# Antibody variants against an Actinobacillus RelE/ParE protein

The target is a plasmid stabilization system protein of the RelE/ParE family, from Actinobacillus.

Target sequence: MLPKTIIYTPQAQRNLIEIAHNIVDFAGLESAIKVIGYIRKSVNLLAEFPEMGVQGIVKGTREIYPRRYRVVYKETEQNIIIITIMHGKRLYPR

Starting antibody Fv, numbered sequentially along each chain: VH: EVQLVQSGAEVKKPGSSVKVSCKASGGFIEDDIYSWVRQAPGQGLEWMGGIMPIFDTTNYAQKFQGRVTITADESTSTAYMELSSLRSEDTAVYYCARVQLSLSYLASWGQGTLVTVSS VL: NFMLTQPHSVSESPGKTVTISCTRSSGSIGSSYVYWYQQRPGSAPTTVIYRYTQRPSGVPDRFSGSIDSSSNSASLTISGLKTEDEADYYCQSADKTRGLVVFGGGTKLTVL

Computed backbone of the complex, before any changes:
Amino acid sequence: MLPKTIIYTPQAQRNLIEIAHNIVDFAGLESAIKVIGYIRKSVNLLAEFPEMGVQGIVKGTREIYPRRYRVVYKETEQNIIIITIMHGKRLYPR
Amino acid sequence: EVQLVQSGAEVKKPGSSVKVSCKASGGFIEDDIYSWVRQAPGQGLEWMGGIMPIFDTTNYAQKFQGRVTITADESTSTAYMELSSLRSEDTAVYYCARVQLSLSYLASWGQGTLVTVSS
Amino acid sequence: NFMLTQPHSVSESPGKTVTISCTRSSGSIGSSYVYWYQQRPGSAPTTVIYRYTQRPSGVPDRFSGSIDSSSNSASLTISGLKTEDEADYYCQSADKTRGLVVFGGGTKLTVL
């Protein structure tokens, strides 16, 4: 069985960039790269295990929590669509 | 709310080292950032460096590179800053600050630790 | 590297408004967030503004932050000044390229 393709929405891409920029403000580039890398590594598992996340707050979505970040995604027939990424304690949905 | 409690004041001789502790009394949140900032008498705030404990990644101000070591011990919820080869101009109050990722990078500050370097 | 320049001191009467500037010497003020800290004598700093404009819980709404790209600066504005606002105020930003934190030189606010 072929793994599903991971697709980051423009919103999810902007979310990752913002997370990286905020971490650099206080902890430098290495820390930002490691956080982003951990999030991406956890997301990549969804290609083979699309149901590993819990049912999401928004109907039709699922969520995983790498390092306490909330990653909201949905599964389609061929794809895993990453919708939004935020720290798990921030307000959601908004 | 996490409170940061720092170790007590120290008097040191030139050429020695000091290690200041900063205990997070509400638990150690692994993905937060712990920064060290000092303030010489009558002077402004000067960033020394920081650590992200989950990855043990550190970043140091160029001025302190080679003399400062910042570490964290998750088992005791304590961050440390060690400054070596002390000089009289290192006399300052040393602050730790916790930057909380969950509160949009809001910093909370410890009470400060006075380090006096004199012969 | 860049510097953040603040006026050394400002003074104003109770009930009035004061603005403390924080001017970035190179690169855009909009490229990295600005944070503001209040430090009363003998005390640790406390955060009064984070990420340009945001107030922590418990900070009065008479404290506000802004940026101005034309002057390449951030500002802390305190309206309805109270004697308890007498303190040193520091801005902070980061050099994203080098991963370094930069503080402004600090501003002593006197409320007379």

All structures and changes in binding described here are computational predictions, not measurements.

## The heavy-chain CDR-H3 loop

What does heavy-chain L106I do?

It is expected to enhance affinity greatly. Leu106 has no steady contact with the target, whereas Ile106 rests against target Phe26. Branching closer to the backbone may fit that ring better, though a new salt bridge from heavy-chain Asp31 to target Arg68 could also contribute. This variant becomes the current lead, the basis for further swaps and comparisons.

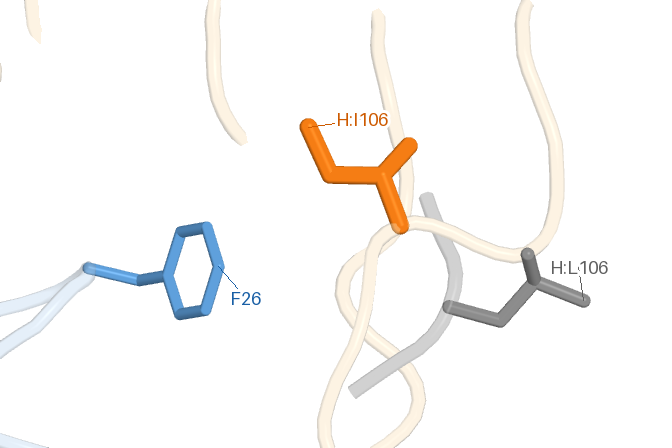
Heavy-chain L106I beside target Phe26, with the old side chain gray, the new one orange and the target blue. Each close-up shows one of several predicted models, with close polar atoms joined by dashes; the text counts only contacts that most of the models share.

How does heavy-chain Q100D fare?

The predicted effect is positive, and the swap joins the current lead. Neither Gln100 nor Asp100 holds a steady target contact here, although neighboring heavy-chain Leu101 now meets target Ile23. Direct contacts do not explain the gain, but a negative charge may suit the target's basic residues.

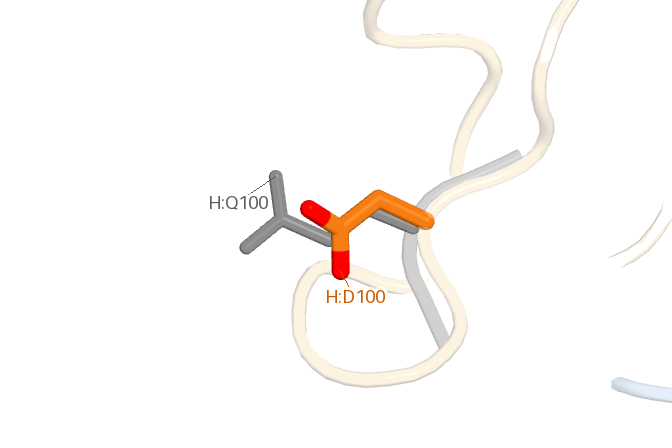
Heavy-chain Q100D, with no target residue near enough to draw.

## CDR-H2 and the other loops facing the target's helices

What happens with heavy-chain M52F?

This swap is expected to reduce affinity, so Met52 stays. Methionine touches target Ile23, Ser31 and Val35, while phenylalanine loses Ser31. A flexible chain probably follows this surface better than a rigid ring.

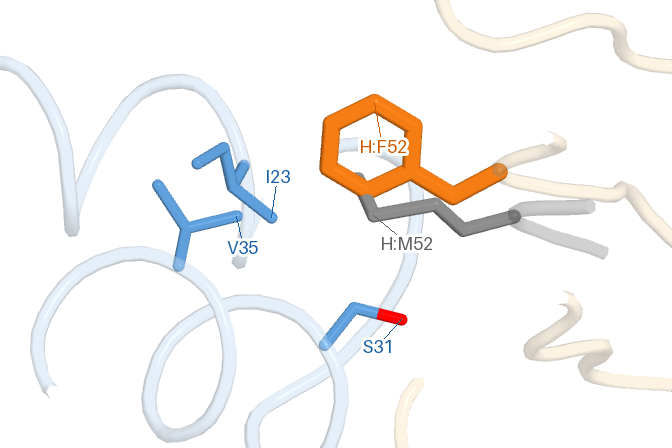
Heavy-chain M52F with target Ile23, Ser31 and Val35.

What if heavy-chain F55L and S104G are combined with light-chain Y35F and K96V?

Together they are expected to enhance affinity, and all four enter the current lead. Heavy-chain Leu55 keeps the contacts with target Lys34 and Val35 and adds Ser31, while heavy-chain Gly104 gives up a hydrogen bond to target Arg90. Light-chain Phe35 loses its hydrogen bond to target Asp25 but still lies against Asp25 and Phe26. Light-chain Val96 stays on target Val24 and adds a backbone hydrogen bond with Leu29. No single swap can take the credit.

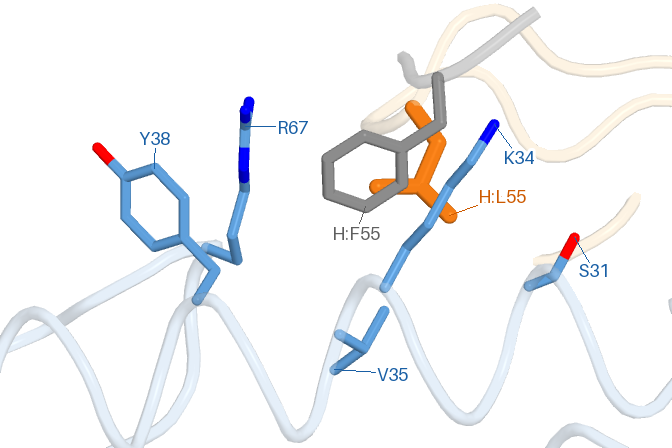
Heavy-chain F55L among target Ser31, Lys34, Val35, Tyr38 and Arg67.

How do heavy-chain M52D, L101I and S102Q work with light-chain Y33D?

The predicted effect is strongly negative, and the variant is set aside. Heavy-chain Asp52 trades hydrophobic contact with target Ile23 for a hydrogen bond to Ser31. Heavy-chain Gln102 shifts from target Lys89 to Arg90, while heavy-chain Ile101 keeps leucine's contacts. Light-chain Asp33 brings a negative charge close to target Asp25. Repulsion and lost packing are plausible causes, but their shares cannot be separated.

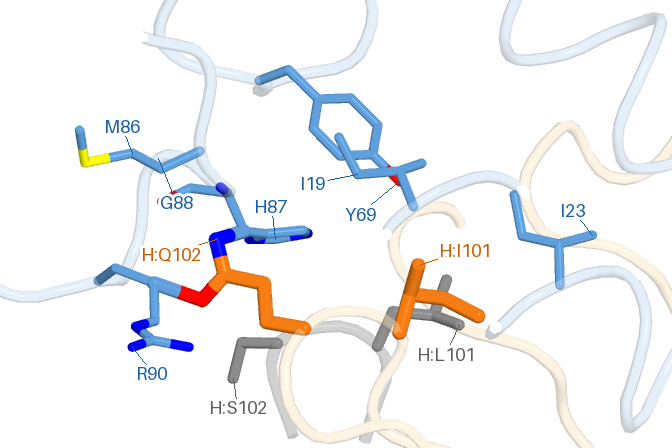
Heavy-chain L101I and S102Q near target Ile23, Tyr69, His87 and Arg90.

What does light-chain V96S change?

Predicted affinity is about the same, and Val96 remains. Serine preserves both the contact with target Val24 and the backbone bond to Leu29, and adds a hydrogen bond to Asp25. That bond may only repay the cost of taking polar groups out of water.

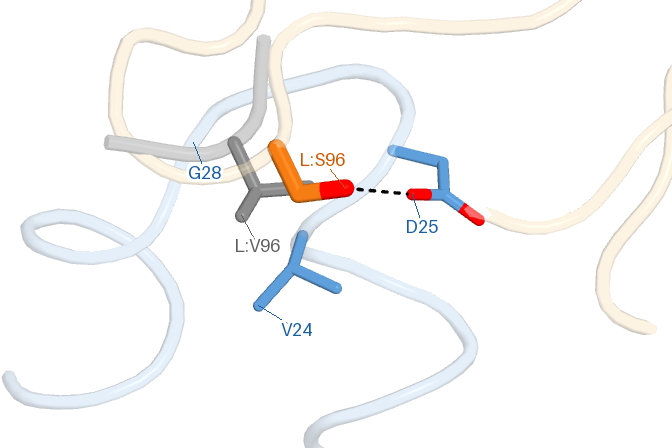
Light-chain V96S with target Val24, Asp25 and Gly28.

What about heavy-chain N59Y?

The predicted effect is neutral, so the swap is not kept. Asn59 only grazes target Ala27, whereas tyrosine settles against it and hydrogen-bonds to target Ser31. Elsewhere, light-chain Arg51 loses its salt bridge to target Glu18, which may offset those gains.

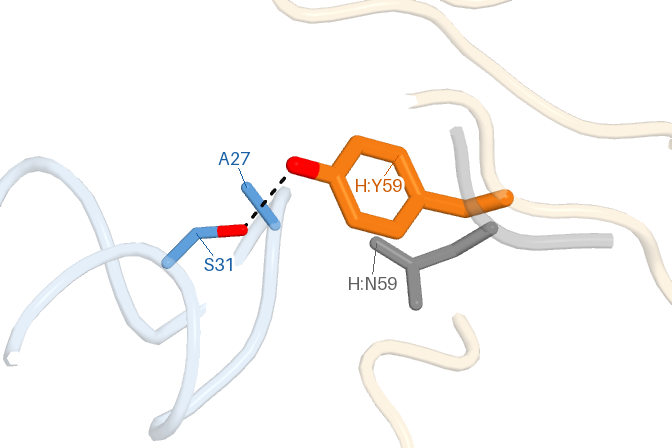
Heavy-chain N59Y beside target Ala27 and Ser31.

How does heavy-chain I54E compare?

It is expected to leave affinity essentially unchanged, and Ile54 stays. Both residues lie against target Arg67 and Arg68 and make a backbone hydrogen bond to Arg67. Despite its charge, glutamate forms no salt bridge with either arginine.

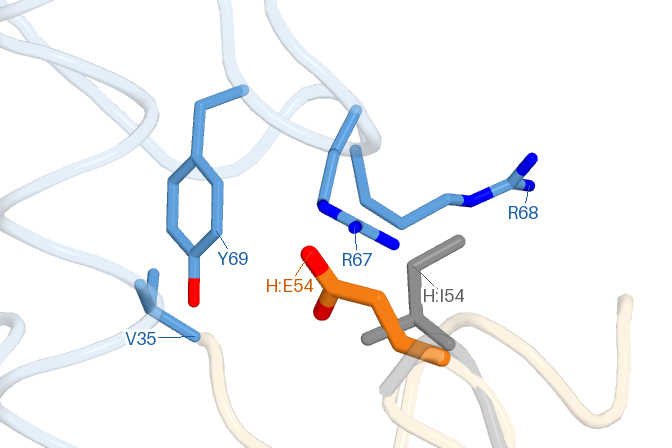
Heavy-chain I54E with target Val35, Arg67, Arg68 and Tyr69.

## The loops around target Phe26 and His87

What comes of heavy-chain L101T and L103M with light-chain F35M and V96L?

The set is expected to reduce affinity and is dropped. Heavy-chain Thr101 retains the contacts with target Asn22 and Ile23, and heavy-chain Met103 reaches target Arg90. Light-chain Met35, however, loses target Asp25, and light-chain Leu96 loses the backbone bond with target Leu29. These losses may matter, though neither is tested alone.

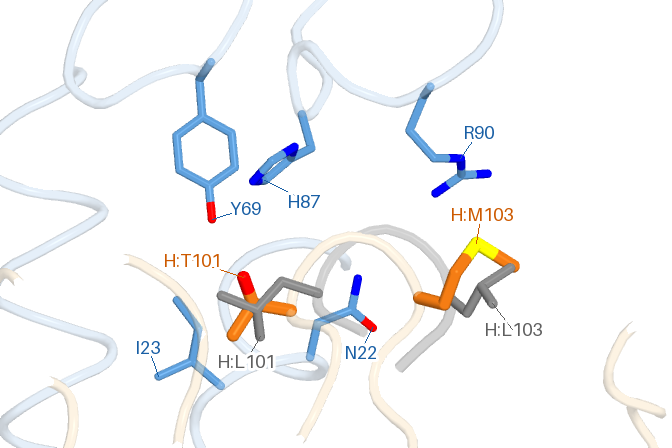
Heavy-chain L101T and L103M near target Asn22, Ile23, His87 and Arg90.

And heavy-chain I33L, T57L and L101H with light-chain F35N?

The predicted effect is strongly negative, and the current lead stands. The antibody cannot be placed reliably on the target, so its new contacts are unknown. The replaced residues supply packing against target Ile23, Asp25, Phe26 and Ala27 and a hydrogen bond to Ser31. Disturbing them together may undermine the center of the interface.

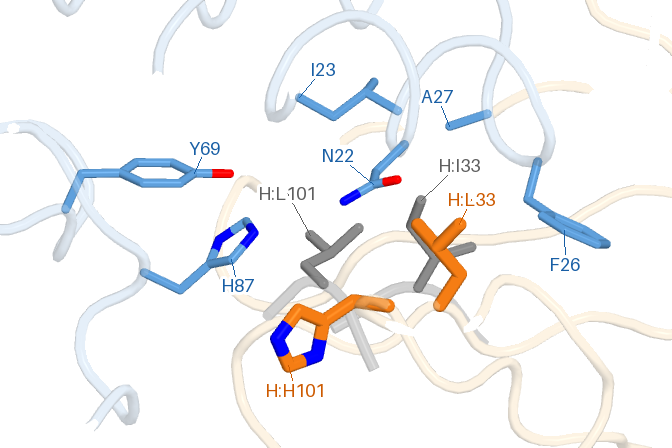
Heavy-chain L101H and I33L with target Asn22, Ile23, Phe26 and Ala27.

What follows from heavy-chain D31N, D100G and L101F with light-chain V96A?

They are expected to reduce affinity sharply and are not carried forward. Again, no trustworthy binding arrangement emerges. In the current lead, heavy-chain Asp31 forms a salt bridge with target Arg68, and heavy-chain Asp100 by now forms one with target Lys89. Removing both charges is a possible cause, but the other swaps may contribute.

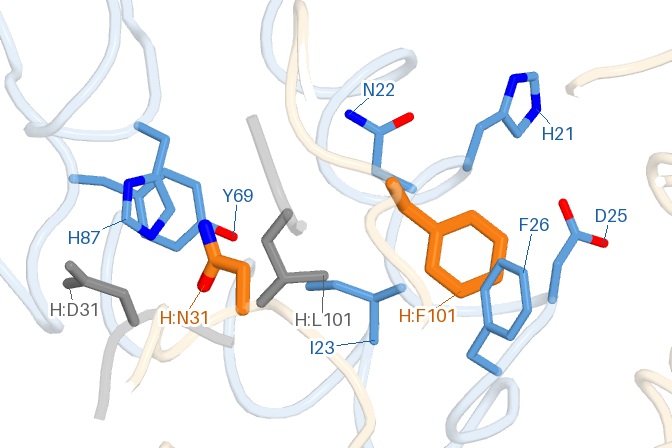
Heavy-chain D31N and L101F, laid onto the earlier design's pose, near target Asn22, Ile23, Tyr69 and His87.

What does heavy-chain D31H do alone?

A large drop in affinity is expected, so Asp31 stays. Histidine touches target Tyr69 and His87 but lacks aspartate's salt bridge to Arg68, contact with Lys89 and backbone hydrogen bond to His87. Heavy-chain Glu30 picks up a bridge to target Arg68 without rescuing the variant, which suggests that the acid's exact placement matters.

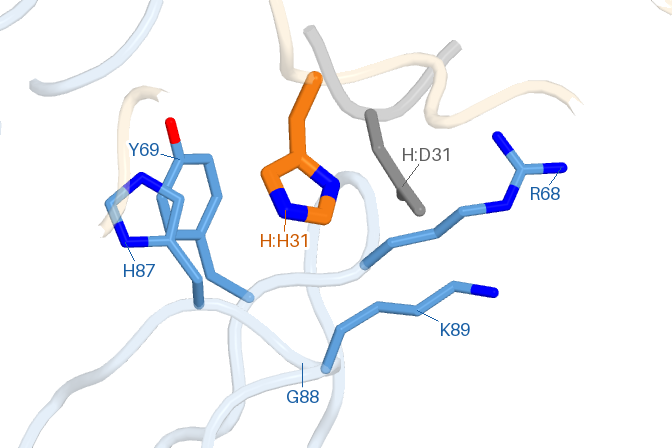
Heavy-chain D31H among target Arg68, Tyr69, His87 and Lys89.

How does the interface respond to heavy-chain S102W?

The predicted effect is strongly negative, and Ser102 is retained. Serine sits against target His87 and Lys89. Tryptophan also reaches target Arg90, but the salt bridge from heavy-chain Asp100 to target Lys89 disappears. Extra bulk probably disturbs this charged patch, a reading that also fits the earlier variant carrying glutamine here.

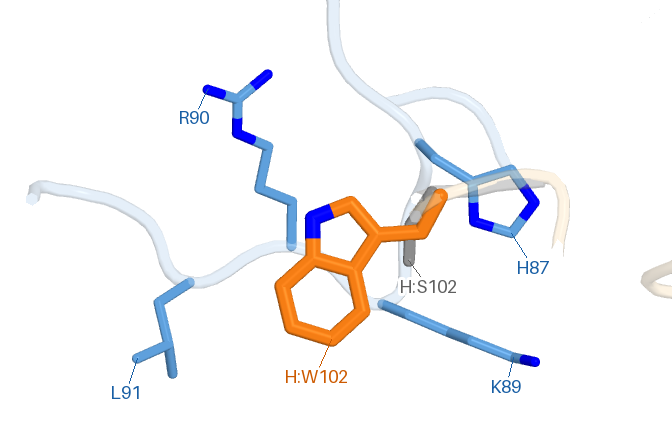
Heavy-chain S102W with target His87, Lys89, Arg90 and Leu91.

What is the effect of light-chain F35R?

It is expected to reduce affinity, so Phe35 remains. Arginine still contacts target Asp25 and Phe26 and even forms a salt bridge with Asp25, while light-chain Arg51 loses its hydrogen bond to target Asn22. The new bridge may not repay the cost of putting a charge where an aromatic ring meets target Phe26.

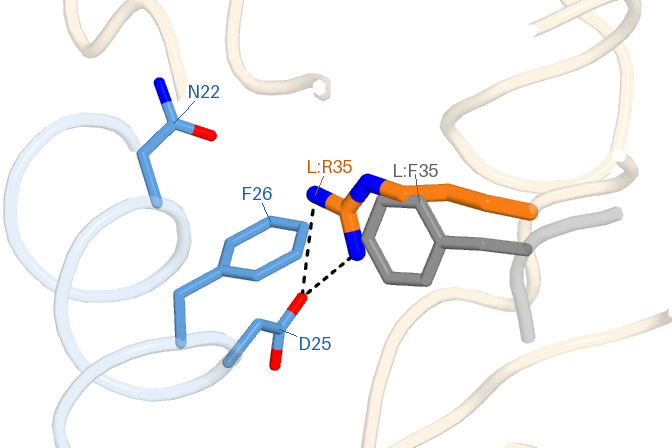
Light-chain F35R beside target Asn22, Asp25 and Phe26.

Where does heavy-chain I33M leave the design?

Predicted affinity barely moves, and the swap is left out. Isoleucine contacts target Phe26 and Ala27, while methionine contacts target Ile23 and Phe26. One hydrophobic contact appears to stand in for another.

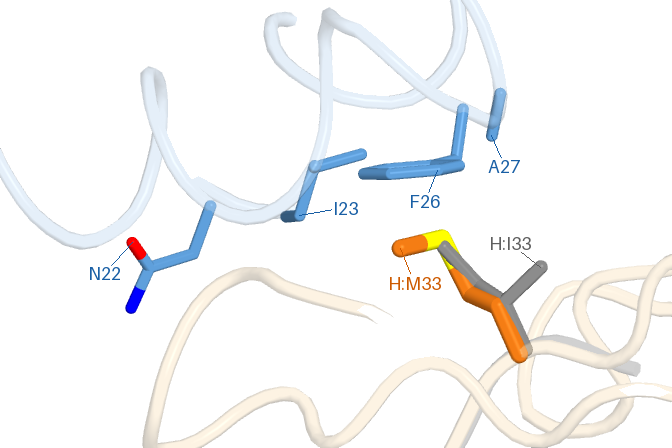
Heavy-chain I33M with target Asn22, Ile23, Phe26 and Ala27.

What does heavy-chain L101V bring?

The predicted effect is neutral, and Leu101 stays. Valine keeps the backbone hydrogen bond to target Asn22 while its packing moves from target Ile23 to His87. Heavy-chain Ile33 takes up contact with target Ile23, perhaps compensating.

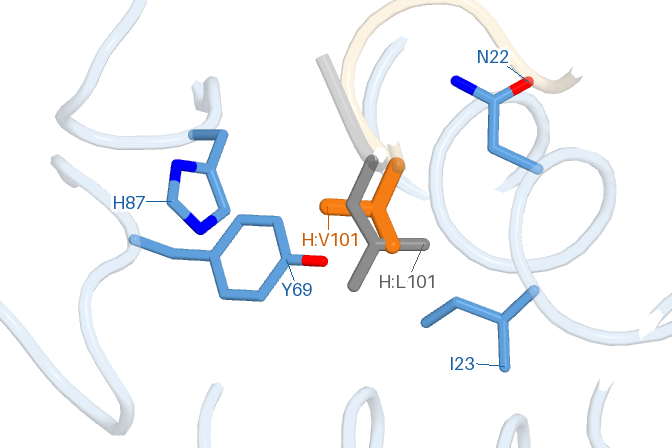
Heavy-chain L101V near target Asn22, Ile23, Tyr69 and His87.

## The whole interface

The best design overall carries heavy-chain F55L, Q100D, S104G and L106I with light-chain Y35F and K96V. Its interface is confidently modelled, and its predicted affinity is far above that of the start.

Final sequence: VH: EVQLVQSGAEVKKPGSSVKVSCKASGGFIEDDIYSWVRQAPGQGLEWMGGIMPILDTTNYAQKFQGRVTITADESTSTAYMELSSLRSEDTAVYYCARVDLSLGYIASWGQGTLVTVSS VL: NFMLTQPHSVSESPGKTVTISCTRSSGSIGSSYVFWYQQRPGSAPTTVIYRYTQRPSGVPDRFSGSIDSSSNSASLTISGLKTEDEADYYCQSADVTRGLVVFGGGTKLTVL

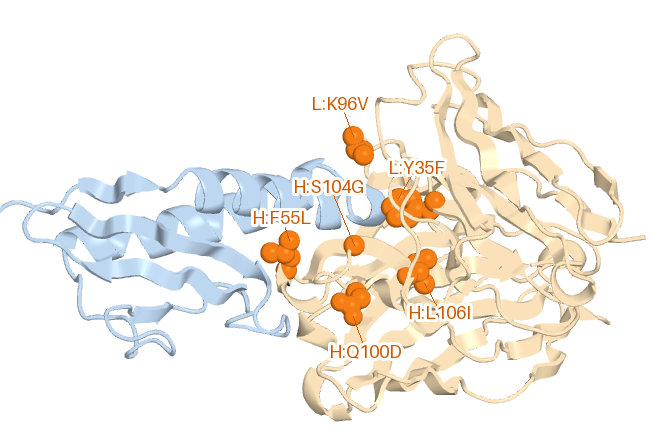
The final complex, with the target pale blue, the binder pale orange and side chains that differ from the start as orange spheres.

What does this target want from a binder?

The predictions favor hydrophobic side chains around target Phe26 and Ile23: isoleucine at heavy-chain 106, isoleucine or methionine at heavy-chain 33, flexible methionine at heavy-chain 52 and an aromatic ring at light-chain 35. Facing target Arg68, His87 and Lys89, they favor aspartates at heavy-chain 31 and 100 and a small residue at heavy-chain 102. Heavy-chain 54, 59 and 101 and light-chain 96 tolerate the single swaps tried.

They disfavor removing the acid at heavy-chain 31, adding bulk at heavy-chain 102, a rigid ring at heavy-chain 52 and a positive charge at light-chain 35. An acid at light-chain 33, beside target Asp25, is also suspect, though it appears only alongside other swaps. On this surface, an extra hydrogen bond or salt bridge does not by itself ensure higher predicted affinity.